Target, a 4Fe-4S ferredoxin-type domain-containing protein: MSESYITINDDECKGCRLCVDACPKKCIVIGSNINLIGYQYARFEQNGCNACGLCYYVCPEPGAVTVYKKDKKGSPQ
Starting design, a nanobody: QVQLQESGGGLVQAGGSLRLSCAASGRISSLHVQGWYRQAPGKERELVATINIYGRIYYADSVRGRFTIARDNAKNTVYLQMNSLNPEDTAVYYCNAIDVDFEYYRLYSYWGQGTQVTVSS

This is the structural model for those sequences.
């Protein structure tokens, strides 16, 4: 639960594969589901995500990728 | 085409410092991400640090607080300042640059030949 991860907004993703190619841990694949705008969208599959943000920086769709870095202090809530 | 040339590697005592340089030449105006990877003997290549075209920086947890990445756009050079080195930092360090073609949705990755960093105890 405290691992780093990303989320992909499937309604914003157009399946361009840039994030797949950019991820140094290969945590992102193109899934088989099609979103409401007609694209096979990317999916996150944890494989040691380090929250480097490369997927976010190469994604051309605003708001499609969000990066979550683990909190080493634990949850302050 | 982009060509990357590393320099600044060498042998250093534990606790010492080195500064790596990566000079880029060729078609460099579109480099979206630049950074450093390293590969120690018997281990997979790992990401060390990146800096993107907007100045956003990433460091691996193993080097955070000890290493600093910086870019000099006038010289088309990216630096990795490595302080407080320990033997576990011994590796071949590779410069990397990523060009993203948003017209055709293609990612091009360029690599230097590597520079050896050896930290003796």
């Amino acid at each position: 639960m405290s691992e780093s991860y990303i989320t992909i907004n499937d309604d914003e993703c157009k399946g361009c594969r840039l994030c797949v190619d950019a991820c140094p841990k290969k945590c992102i694949v193109i899934g088989s589901n099609i979103n409401l705008i007609g694209y096979q969208y990317a999916r996150f599959e944890q494989n040691g995500c380090n929250a480097c943000g490369l997927c976010y920086y190469v994604c051309p769709e605003p708001g499609a990728v969000t990066v979550y870095k683990k909190d080493k202090k634990g949850s302050p809530q | 085409q982009v060509q990357l040339q590393e320099s600044g590697g060498g042998l250093v005592q534990a606790g010492g410092s080195l500064r790596l340089s990566c000079a880029a030449s060729g078609r460099i105006s579109s480099l979206h991400v630049q950074g450093w990877y390293r590969q120690a003997p018997g281990k997979e290549r790992e990401l060390v640090a990146t800096i993107n075209i907007y100045g956003r920086i990433y460091y691996a947890d193993s080097v955070r607080g000890r290493f600093t990445i910086a870019r000099d756009n006038a010289k088309n050079t990216v630096y990795l300042q490595m302080n407080s080195l320990n033997p576990e930092d011994t590796a071949v360090y590779y410069c990397n640059a990523i060009d993203v073609d948003f017209e055709y949705y293609r990612l091009y990755s360029y690599w230097g030949q590597g520079t050896q960093v050896t930290v003796s105890s």

Every structure, contact and binding effect described here is computed by structure-based prediction; none is measured.

### Step 1: Four positions in CDR2 and CDR3

This step makes four replacements in the binder: T50N and Y58F in CDR2, and F102I and Y105W in CDR3. Predicted binding is much weaker, so the starting design remains the current lead.

In that lead, Thr50 lies against the target's Leu54, while Tyr58 covers Asn50, Ala51 and Cys52 and hydrogen-bonds to Asn50. Phe102 rests on the target's Leu18, Val58 and Pro60, and Tyr105 on Cys16, Leu18 and Pro60. With the replacements, the model finds no placement it trusts, so the new contacts cannot be read. One plausible factor is Y58F, since phenylalanine lacks the hydroxyl that tyrosine can use for hydrogen bonding, but the four changes are not separated.

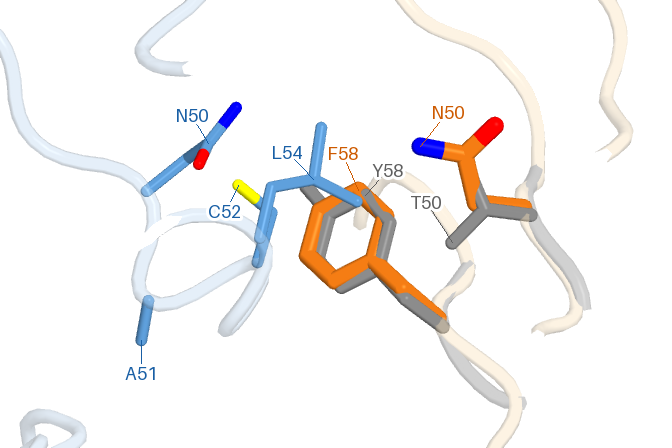
Y58F and T50N laid onto the earlier design's pose, with the old side chains gray, the new ones orange and the target's Asn50, Ala51, Cys52 and Leu54 blue. The close-ups each come from a single predicted structure, whose polar contacts are dashed; some don't hold up in repeat predictions, and the text doesn't count them.

### Step 2: CDR1 meets CDR3

The replacements are H32N in CDR1 and F102W and E103R in CDR3. Predicted binding is essentially unchanged, and the current lead stays in place without them.

His32 hydrogen-bonds to the backbone of the target's Tyr57 and packs against Tyr57 and Val58; Asn32 keeps only a marginal touch on Tyr57. Trp102 gives up Phe102's contact with Leu18 but keeps Val58 and Pro60, and its side chain gains a hydrogen bond to the backbone of Val58. Position 103 has no steady target contact before or after. Elsewhere, the binder's Arg56 loses its hydrogen bond to Tyr57. Gains and losses may roughly cancel.

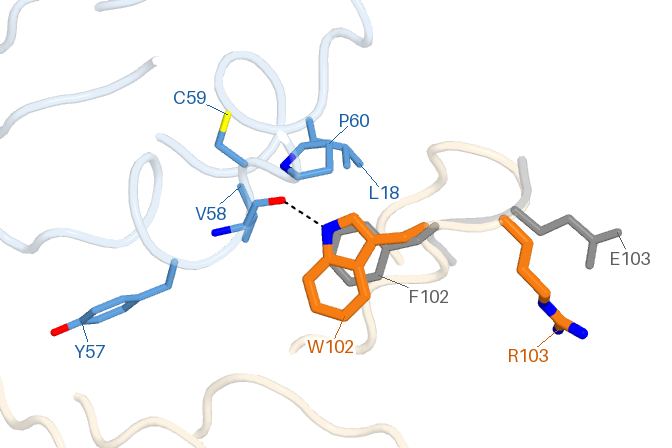
F102W and E103R beside the target's Leu18, Tyr57, Val58, Cys59 and Pro60.

### Step 3: Tyr58 and the end of CDR3

Here Y58H in CDR2 is combined with R106S and S109D in CDR3. The modelled interface deteriorates badly, and none of the three is kept.

Of these positions, only 58 has a substantial contact in the current lead: Tyr58 spans the target's Asn50, Ala51 and Cys52. Arg106 makes slight contact with Leu18, and Ser109 has no steady partner. The variant's placement is too uncertain to show what His58 does. Histidine is smaller than tyrosine and may cover this loop less fully, though the other two replacements could also contribute.

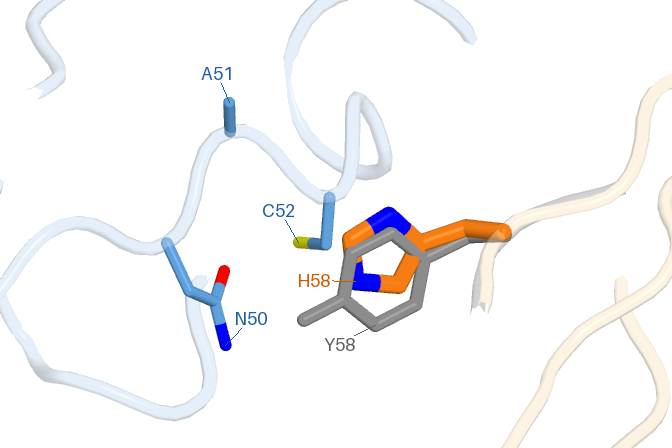
Y58H laid onto the earlier design's pose, near the target's Asn50, Ala51 and Cys52.

### Step 4: Four positions across the three loops

The replacements are Q34T in CDR1, Y54F in CDR2, and I98L and F102W in CDR3. Predicted binding is stronger, and all four are carried forward in a new current lead.

Tyr54 has no steady target contact, whereas Phe54 packs on the target's Tyr57. Trp102 again hydrogen-bonds to the backbone of Val58 while resting on Val58 and Pro60. Leu98 just reaches Leu54, Thr34 contacts nothing steadily, and the unchanged Val33 now also packs on Tyr57. Against this, His32 and Arg56 lose their hydrogen bonds to Tyr57. Added aromatic packing on Tyr57 may help, but the step does not isolate it; F102W also appears in step 2, where the overall prediction hardly moves.

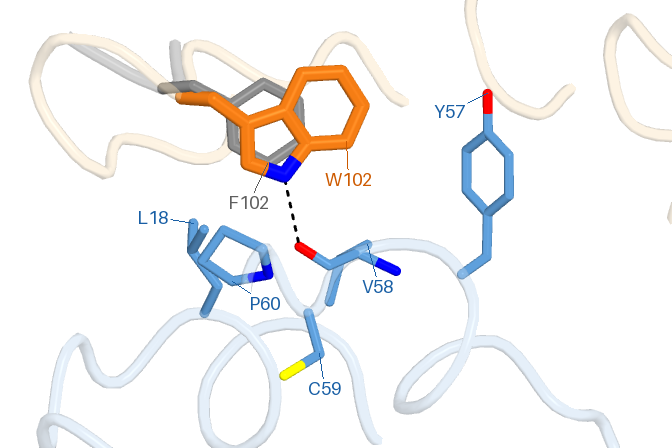
F102W beside the target's Leu18, Tyr57, Val58, Cys59 and Pro60.

### Step 5: Two returns and two new choices

This step combines H32N in CDR1, F54Y and Y58L in CDR2, and W102F in CDR3. Predicted binding is much weaker, and the current lead is unchanged.

F54Y and W102F restore residues of the starting design. They put at risk Phe54's packing on the target's Tyr57 and Trp102's hydrogen bond to the backbone of Val58. Y58L replaces the tyrosine that covers Asn50, Ala51 and Cys52, and His32 has only a slight touch on Tyr57 to lose. No reliable arrangement emerges for the variant. Leucine has neither tyrosine's ring nor its hydroxyl, which makes Y58L a reasonable suspect, not a proven cause.

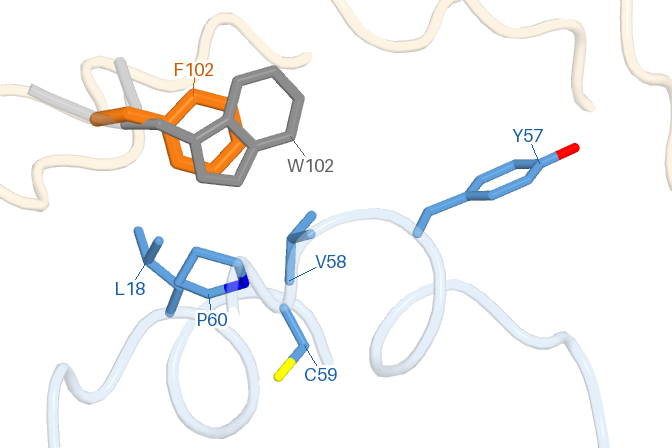
W102F beside the target's Leu18, Tyr57, Val58, Cys59 and Pro60.

### Step 6: Two aromatic positions in CDR3

Both replacements, W102K and Y105I, fall in CDR3. The modelled interface deteriorates sharply, and the current lead keeps its tryptophan and tyrosine.

Trp102 packs on the target's Val58 and Pro60 and hydrogen-bonds to the backbone of Val58; Tyr105 packs on Cys16 and Pro60. The prediction gives no dependable position for either new side chain. Both replacements remove an aromatic ring, and lysine also brings a positive charge to a largely nonpolar patch, which may explain the loss. The step cannot say which matters more.

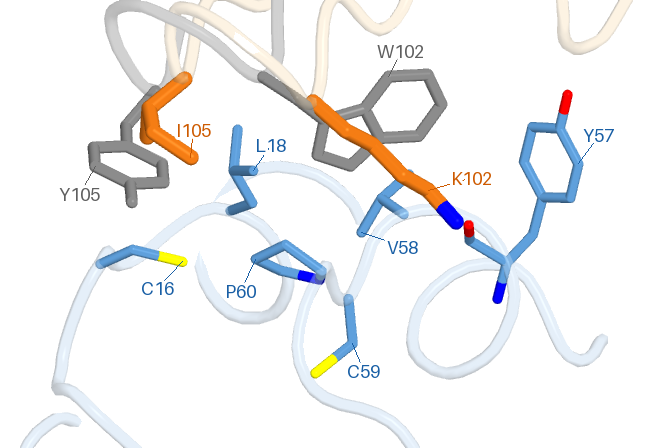
W102K and Y105I laid onto the earlier design's pose, near the target's Cys16, Leu18, Tyr57, Val58, Cys59 and Pro60.

### Step 7: Phe54 and Leu98

F54N in CDR2 is paired with L98V in CDR3. Predicted binding is weaker, and neither replacement is adopted.

Phe54 packs on the target's Tyr57, but Asn54 finds no steady contact. Val98 likewise loses Leu98's slight touch on Leu54. The whole pose shifts: the binder's Val33 leaves Tyr57, and Tyr58 loses both its packing on Asn50 and its hydrogen bond there. Asparagine is polar and has no aromatic ring, so it may be a poor substitute against Tyr57, although L98V changes at the same time.

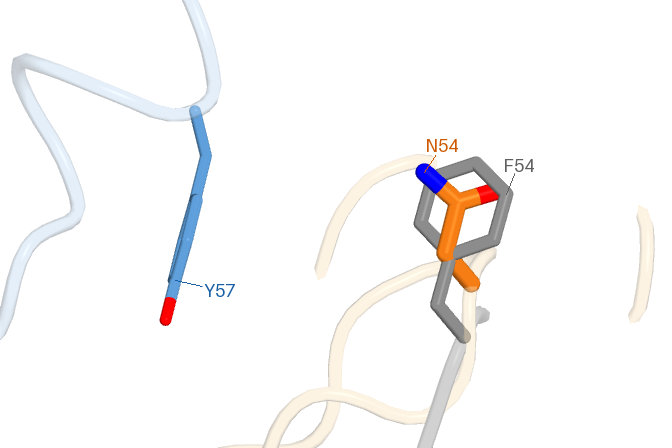
F54N beside the target's Tyr57.

### Step 8: Leucine at 53 and 102

The replacements are I53L in CDR2 and W102L in CDR3. Predicted binding is weaker, so both positions stay as they are in the current lead.

Trp102 packs on the target's Val58 and Pro60 and hydrogen-bonds to the backbone of Val58. Leu102 retains only the packing on Pro60. At position 53, isoleucine's slight touch on Tyr57 disappears with leucine. A leucine side chain cannot form hydrogen bonds, which probably accounts for part of the decline.

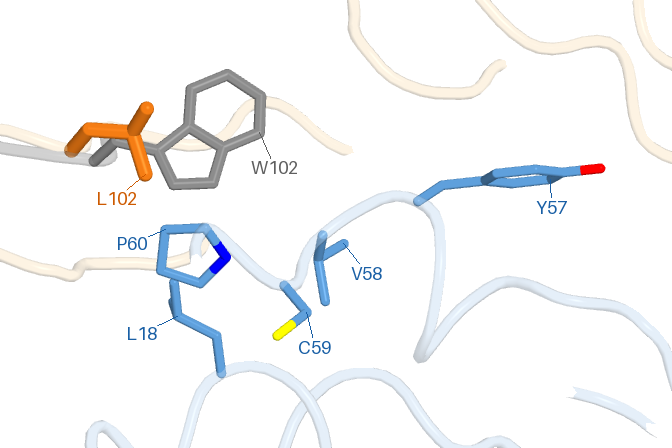
W102L beside the target's Leu18, Tyr57, Val58, Cys59 and Pro60.

### Step 9: Small polar residues near Tyr57

This step brings together H32N in CDR1, I53S in CDR2 and E103R in CDR3. Predicted binding is stronger, and all three replacements enter the new current lead.

In the previous lead, His32 and Ile53 only graze the target's Tyr57. Asn32 now packs on Tyr57 and hydrogen-bonds to it through both its own backbone and its side chain; Ser53 adds another hydrogen bond to the same residue. Arg103, like Glu103, has no steady contact. Small polar side chains seem to suit Tyr57 here. Their benefit depends on context, however, since H32N also appears in steps 2 and 5 without a gain.

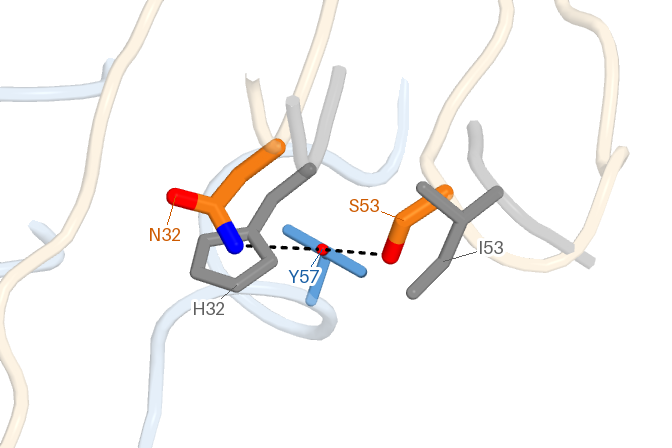
H32N and I53S beside the target's Tyr57.

### Step 10: Ring sizes and an alanine

The replacements are S53Q and Y58W in CDR2, with L98F and Y105A in CDR3. Predicted binding is weaker, and the current lead stands.

Several contacts survive or even grow. Gln53 keeps the hydrogen bond to the target's Tyr57; Trp58 still covers Asn50, Ala51 and Cys52 and gains a hydrogen bond to the backbone of Ala51; Phe98 packs on Leu54 and Val58. Ala105, however, merely grazes Cys16 and Leu18, where Tyr105 packs firmly, and the pose shifts. The small alanine may leave that area poorly filled, but the contacts do not settle the matter.

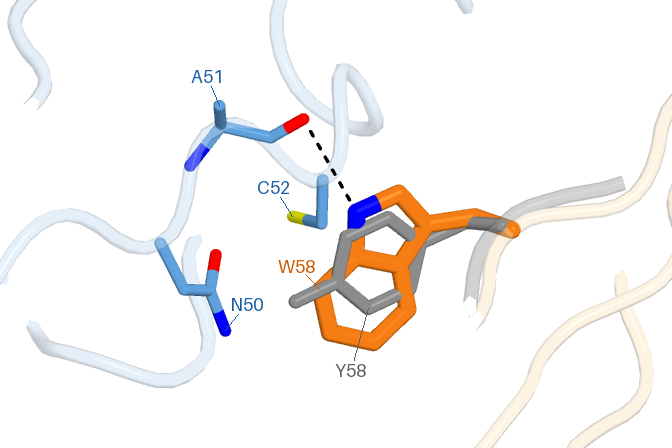
Y58W beside the target's Asn50, Ala51 and Cys52.

### Step 11: Val33 and Tyr58

V33M in CDR1 is joined by Y58T in CDR2. Predicted binding is much weaker, and neither replacement is retained.

Val33 packs on the target's Leu54 and Tyr57, while Tyr58 lies over Asn50, Ala51 and Cys52. After the changes, the predicted placement is too unsure to interpret. Threonine is far smaller than tyrosine and has no ring, so it probably cannot cover the same stretch; the longer methionine at 33 may add to the trouble.

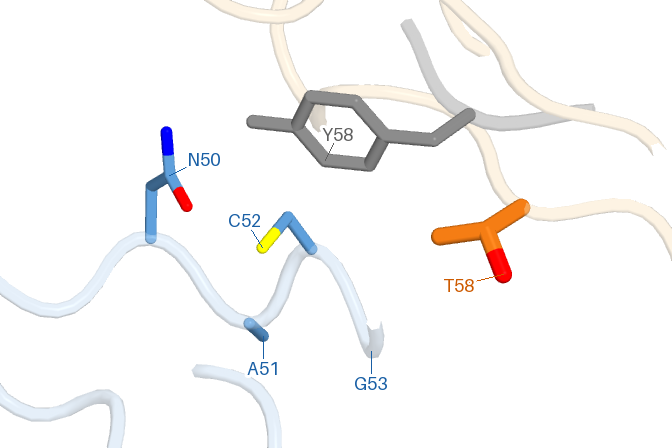
Y58T near the target's Asn50, Ala51, Cys52 and Gly53.

### Step 12: Four positions, one new charge

The replacements are S53L and Y58D in CDR2, and V100Y and R106G in CDR3. The modelled interface deteriorates severely, leaving the current lead as it was.

Three established contacts are disturbed: Ser53's hydrogen bond to the target's Tyr57, Tyr58's packing on Asn50, Ala51 and Cys52, and Val100's packing on Leu18. Arg106 has only a faint contact with Leu18. No trustworthy pose replaces them. Aspartate swaps tyrosine's broad ring for a small, charged group, a likely handicap at 58, but four simultaneous changes prevent a firm assignment.

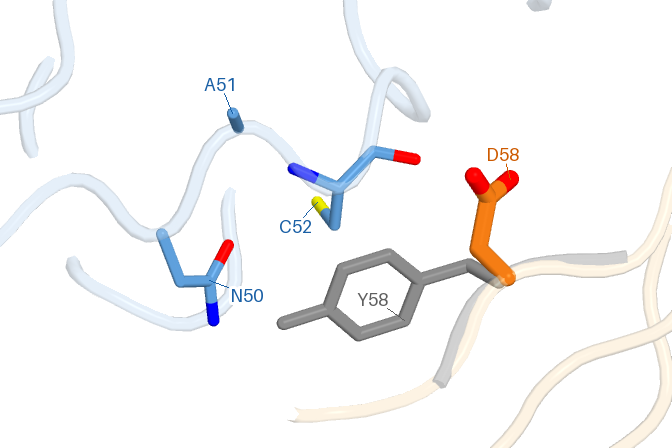
Y58D laid onto the earlier design's pose, near the target's Asn50, Ala51 and Cys52.

### Step 13: Trp102 and Leu107

Two CDR3 replacements, W102I and L107N, are made together. Predicted binding is much weaker, and the current lead keeps Trp102 and Leu107.

Trp102 packs on the target's Tyr57, Val58 and Pro60 and hydrogen-bonds to the backbone of Val58. Leu107 packs on Asp21 and Ala22. The model cannot place the variant with assurance. Isoleucine lacks both the aromatic surface and the hydrogen-bonding group of tryptophan, a plausible reason for the loss, while the polar asparagine at 107 remains a second possibility.

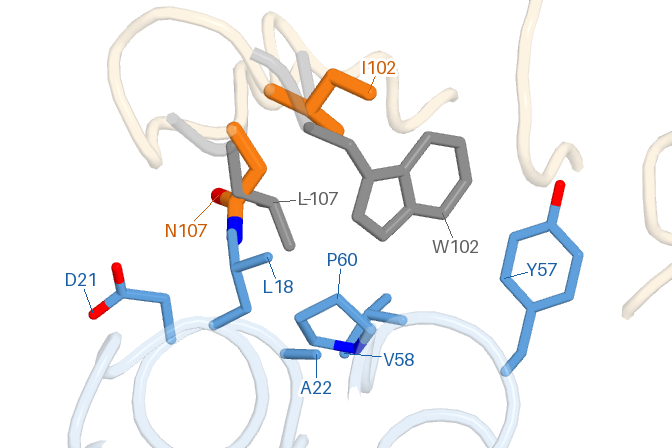
W102I and L107N laid onto the earlier design's pose, near the target's Leu18, Asp21, Ala22, Tyr57, Val58 and Pro60.

### Step 14: Larger rings in CDR1

Both replacements, N32Y and V33F, lie in CDR1. Predicted binding is much weaker, and the current lead does not change.

Asn32 packs on the target's Tyr57 and hydrogen-bonds to it through backbone and side chain, while its neighbor Val33 packs on Leu54 and Tyr57. Neither new contact can be read with confidence. Each replacement is considerably larger than the residue it displaces, so crowding around Tyr57 is a reasonable inference.

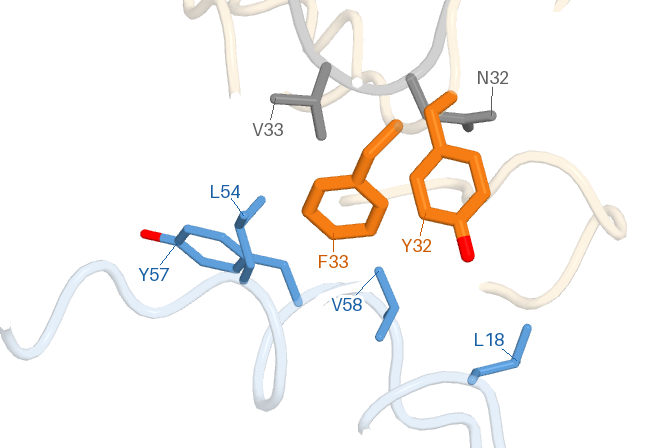
N32Y and V33F near the target's Leu18, Leu54, Tyr57 and Val58.

### Step 15: Three CDR2 positions and Leu107

This step joins S53N, F54D and Y58V in CDR2 with L107M in CDR3. The modelled interface deteriorates greatly, and all four replacements are dropped.

In the current lead, Ser53 hydrogen-bonds to the target's Tyr57, Phe54 packs on that same residue, Tyr58 covers Asn50, Ala51 and Cys52, and Leu107 packs on Asp21 and Ala22. The variant yields no dependable pose. F54D and Y58V each remove an aromatic ring from a contact surface, which may matter more than the milder L107M, but the step cannot apportion the loss.

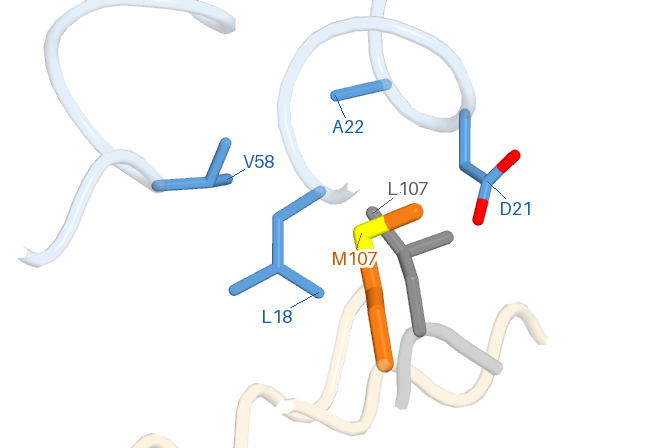
L107M near the target's Leu18, Asp21, Ala22 and Val58.

### Step 16: Charges in CDR2 and CDR3

The replacements are V33I in CDR1, S53D and Y58K in CDR2, and L107K in CDR3. Predicted binding is much weaker, and the current lead remains.

Val33 packs on the target's Leu54 and Tyr57, Ser53 hydrogen-bonds to Tyr57, Tyr58 covers Asn50, Ala51 and Cys52, and Leu107 packs on Asp21 and Ala22. Lys107 might be expected to attract Asp21, yet no reliable pose shows such a pairing. Three of the four replacements put a charge where the lead uses an uncharged side chain, a probable but unseparated cause.

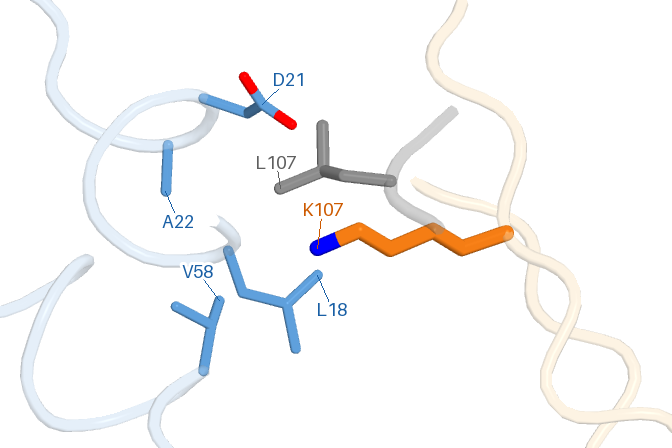
L107K laid onto the earlier design's pose, near the target's Leu18, Asp21, Ala22 and Val58.

### Step 17: Two CDR3 positions away from the target

D99L and Y104H are both in CDR3. Predicted binding is stronger, and the two replacements join the new current lead.

Neither position has a steady target contact before or after, so direct contacts do not explain the gain. The one recorded addition lies elsewhere: the binder's unchanged Asp61, in the framework, forms a salt bridge with the target's Lys69. Opposite charges make that pairing favorable, but how the CDR3 replacements would promote it is unclear.

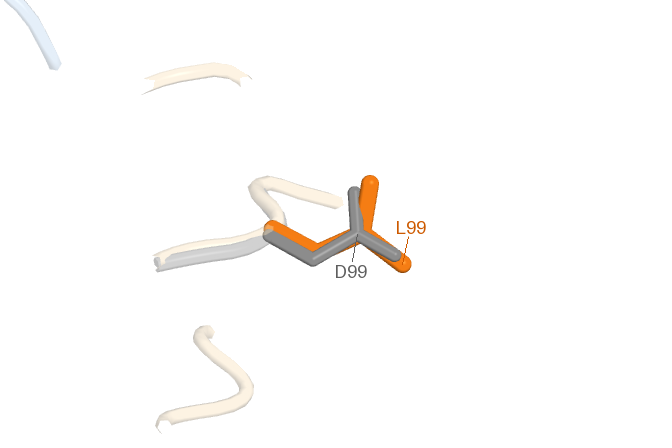
D99L, with no target residue close enough to be drawn.

### Step 18: One position in each CDR

The replacements are V33Y in CDR1, S53T in CDR2 and Y105K in CDR3. Predicted binding is much weaker, and the current lead is retained.

Val33 packs on the target's Leu54 and Tyr57, Ser53 hydrogen-bonds to Tyr57, and Tyr105 packs on Cys16 and Leu18. The variant has no pose firm enough to compare. Lysine replaces an aromatic ring with a flexible, charged chain, which may suit Cys16 and Leu18 poorly; the much larger tyrosine at 33 is another candidate.

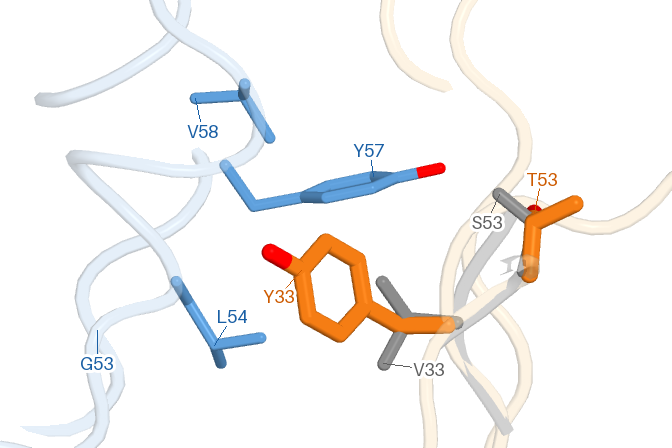
V33Y and S53T laid onto the earlier design's pose, near the target's Gly53, Leu54, Tyr57 and Val58.

### The final design

The lead from step 17 is the overall best. It carries H32N, Q34T, I53S, Y54F, I98L, D99L, F102W, E103R and Y104H, and its predicted binding is far stronger than the starting design's, with moderate confidence in the modelled interface.

Final design: QVQLQESGGGLVQAGGSLRLSCAASGRISSLNVTGWYRQAPGKERELVATINSFGRIYYADSVRGRFTIARDNAKNTVYLQMNSLNPEDTAVYYCNALLVDWRHYRLYSYWGQGTQVTVSS

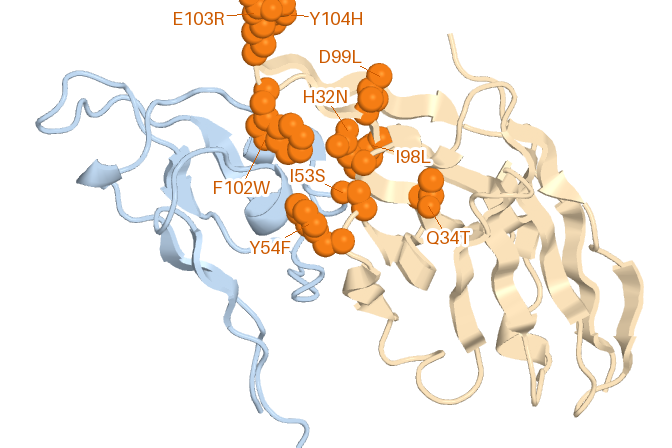
The whole final complex, with the target pale blue, the binder pale orange and the side chains that differ from the start shown as orange spheres.

### What this target wants from a binder

The predictions favor a binder that surrounds the target's Tyr57 with complementary side chains. Asn32 and Ser53 offer small polar groups, Phe54 an aromatic ring, and Val33 a compact nonpolar one. Every replacement tried at Val33 (Met, Phe, Ile, Tyr) falls in a much weaker variant, though never alone.

Position 58 favors tyrosine over the target's Asn50, Ala51 and Cys52. Eight alternatives all accompany losses; tryptophan, which keeps the packing, appears in a milder one. Position 102 favors tryptophan, which combines packing on Val58 and Pro60 with a hydrogen bond to the Val58 backbone. Leucine, isoleucine and lysine there all accompany losses. Tyr105 against Cys16 and Leu18, and Leu107 against Asp21 and Ala22, also look worth keeping.

The predictions advise against adding charge at these packing positions, removing their rings, or enlarging residue 33. A charge looks more useful near the target's Lys69, where the binder's Asp61 is well matched and its nearby Arg64 is not, though neither residue is varied here. Because every step combines replacements, these are preferences to test one at a time, not settled rules.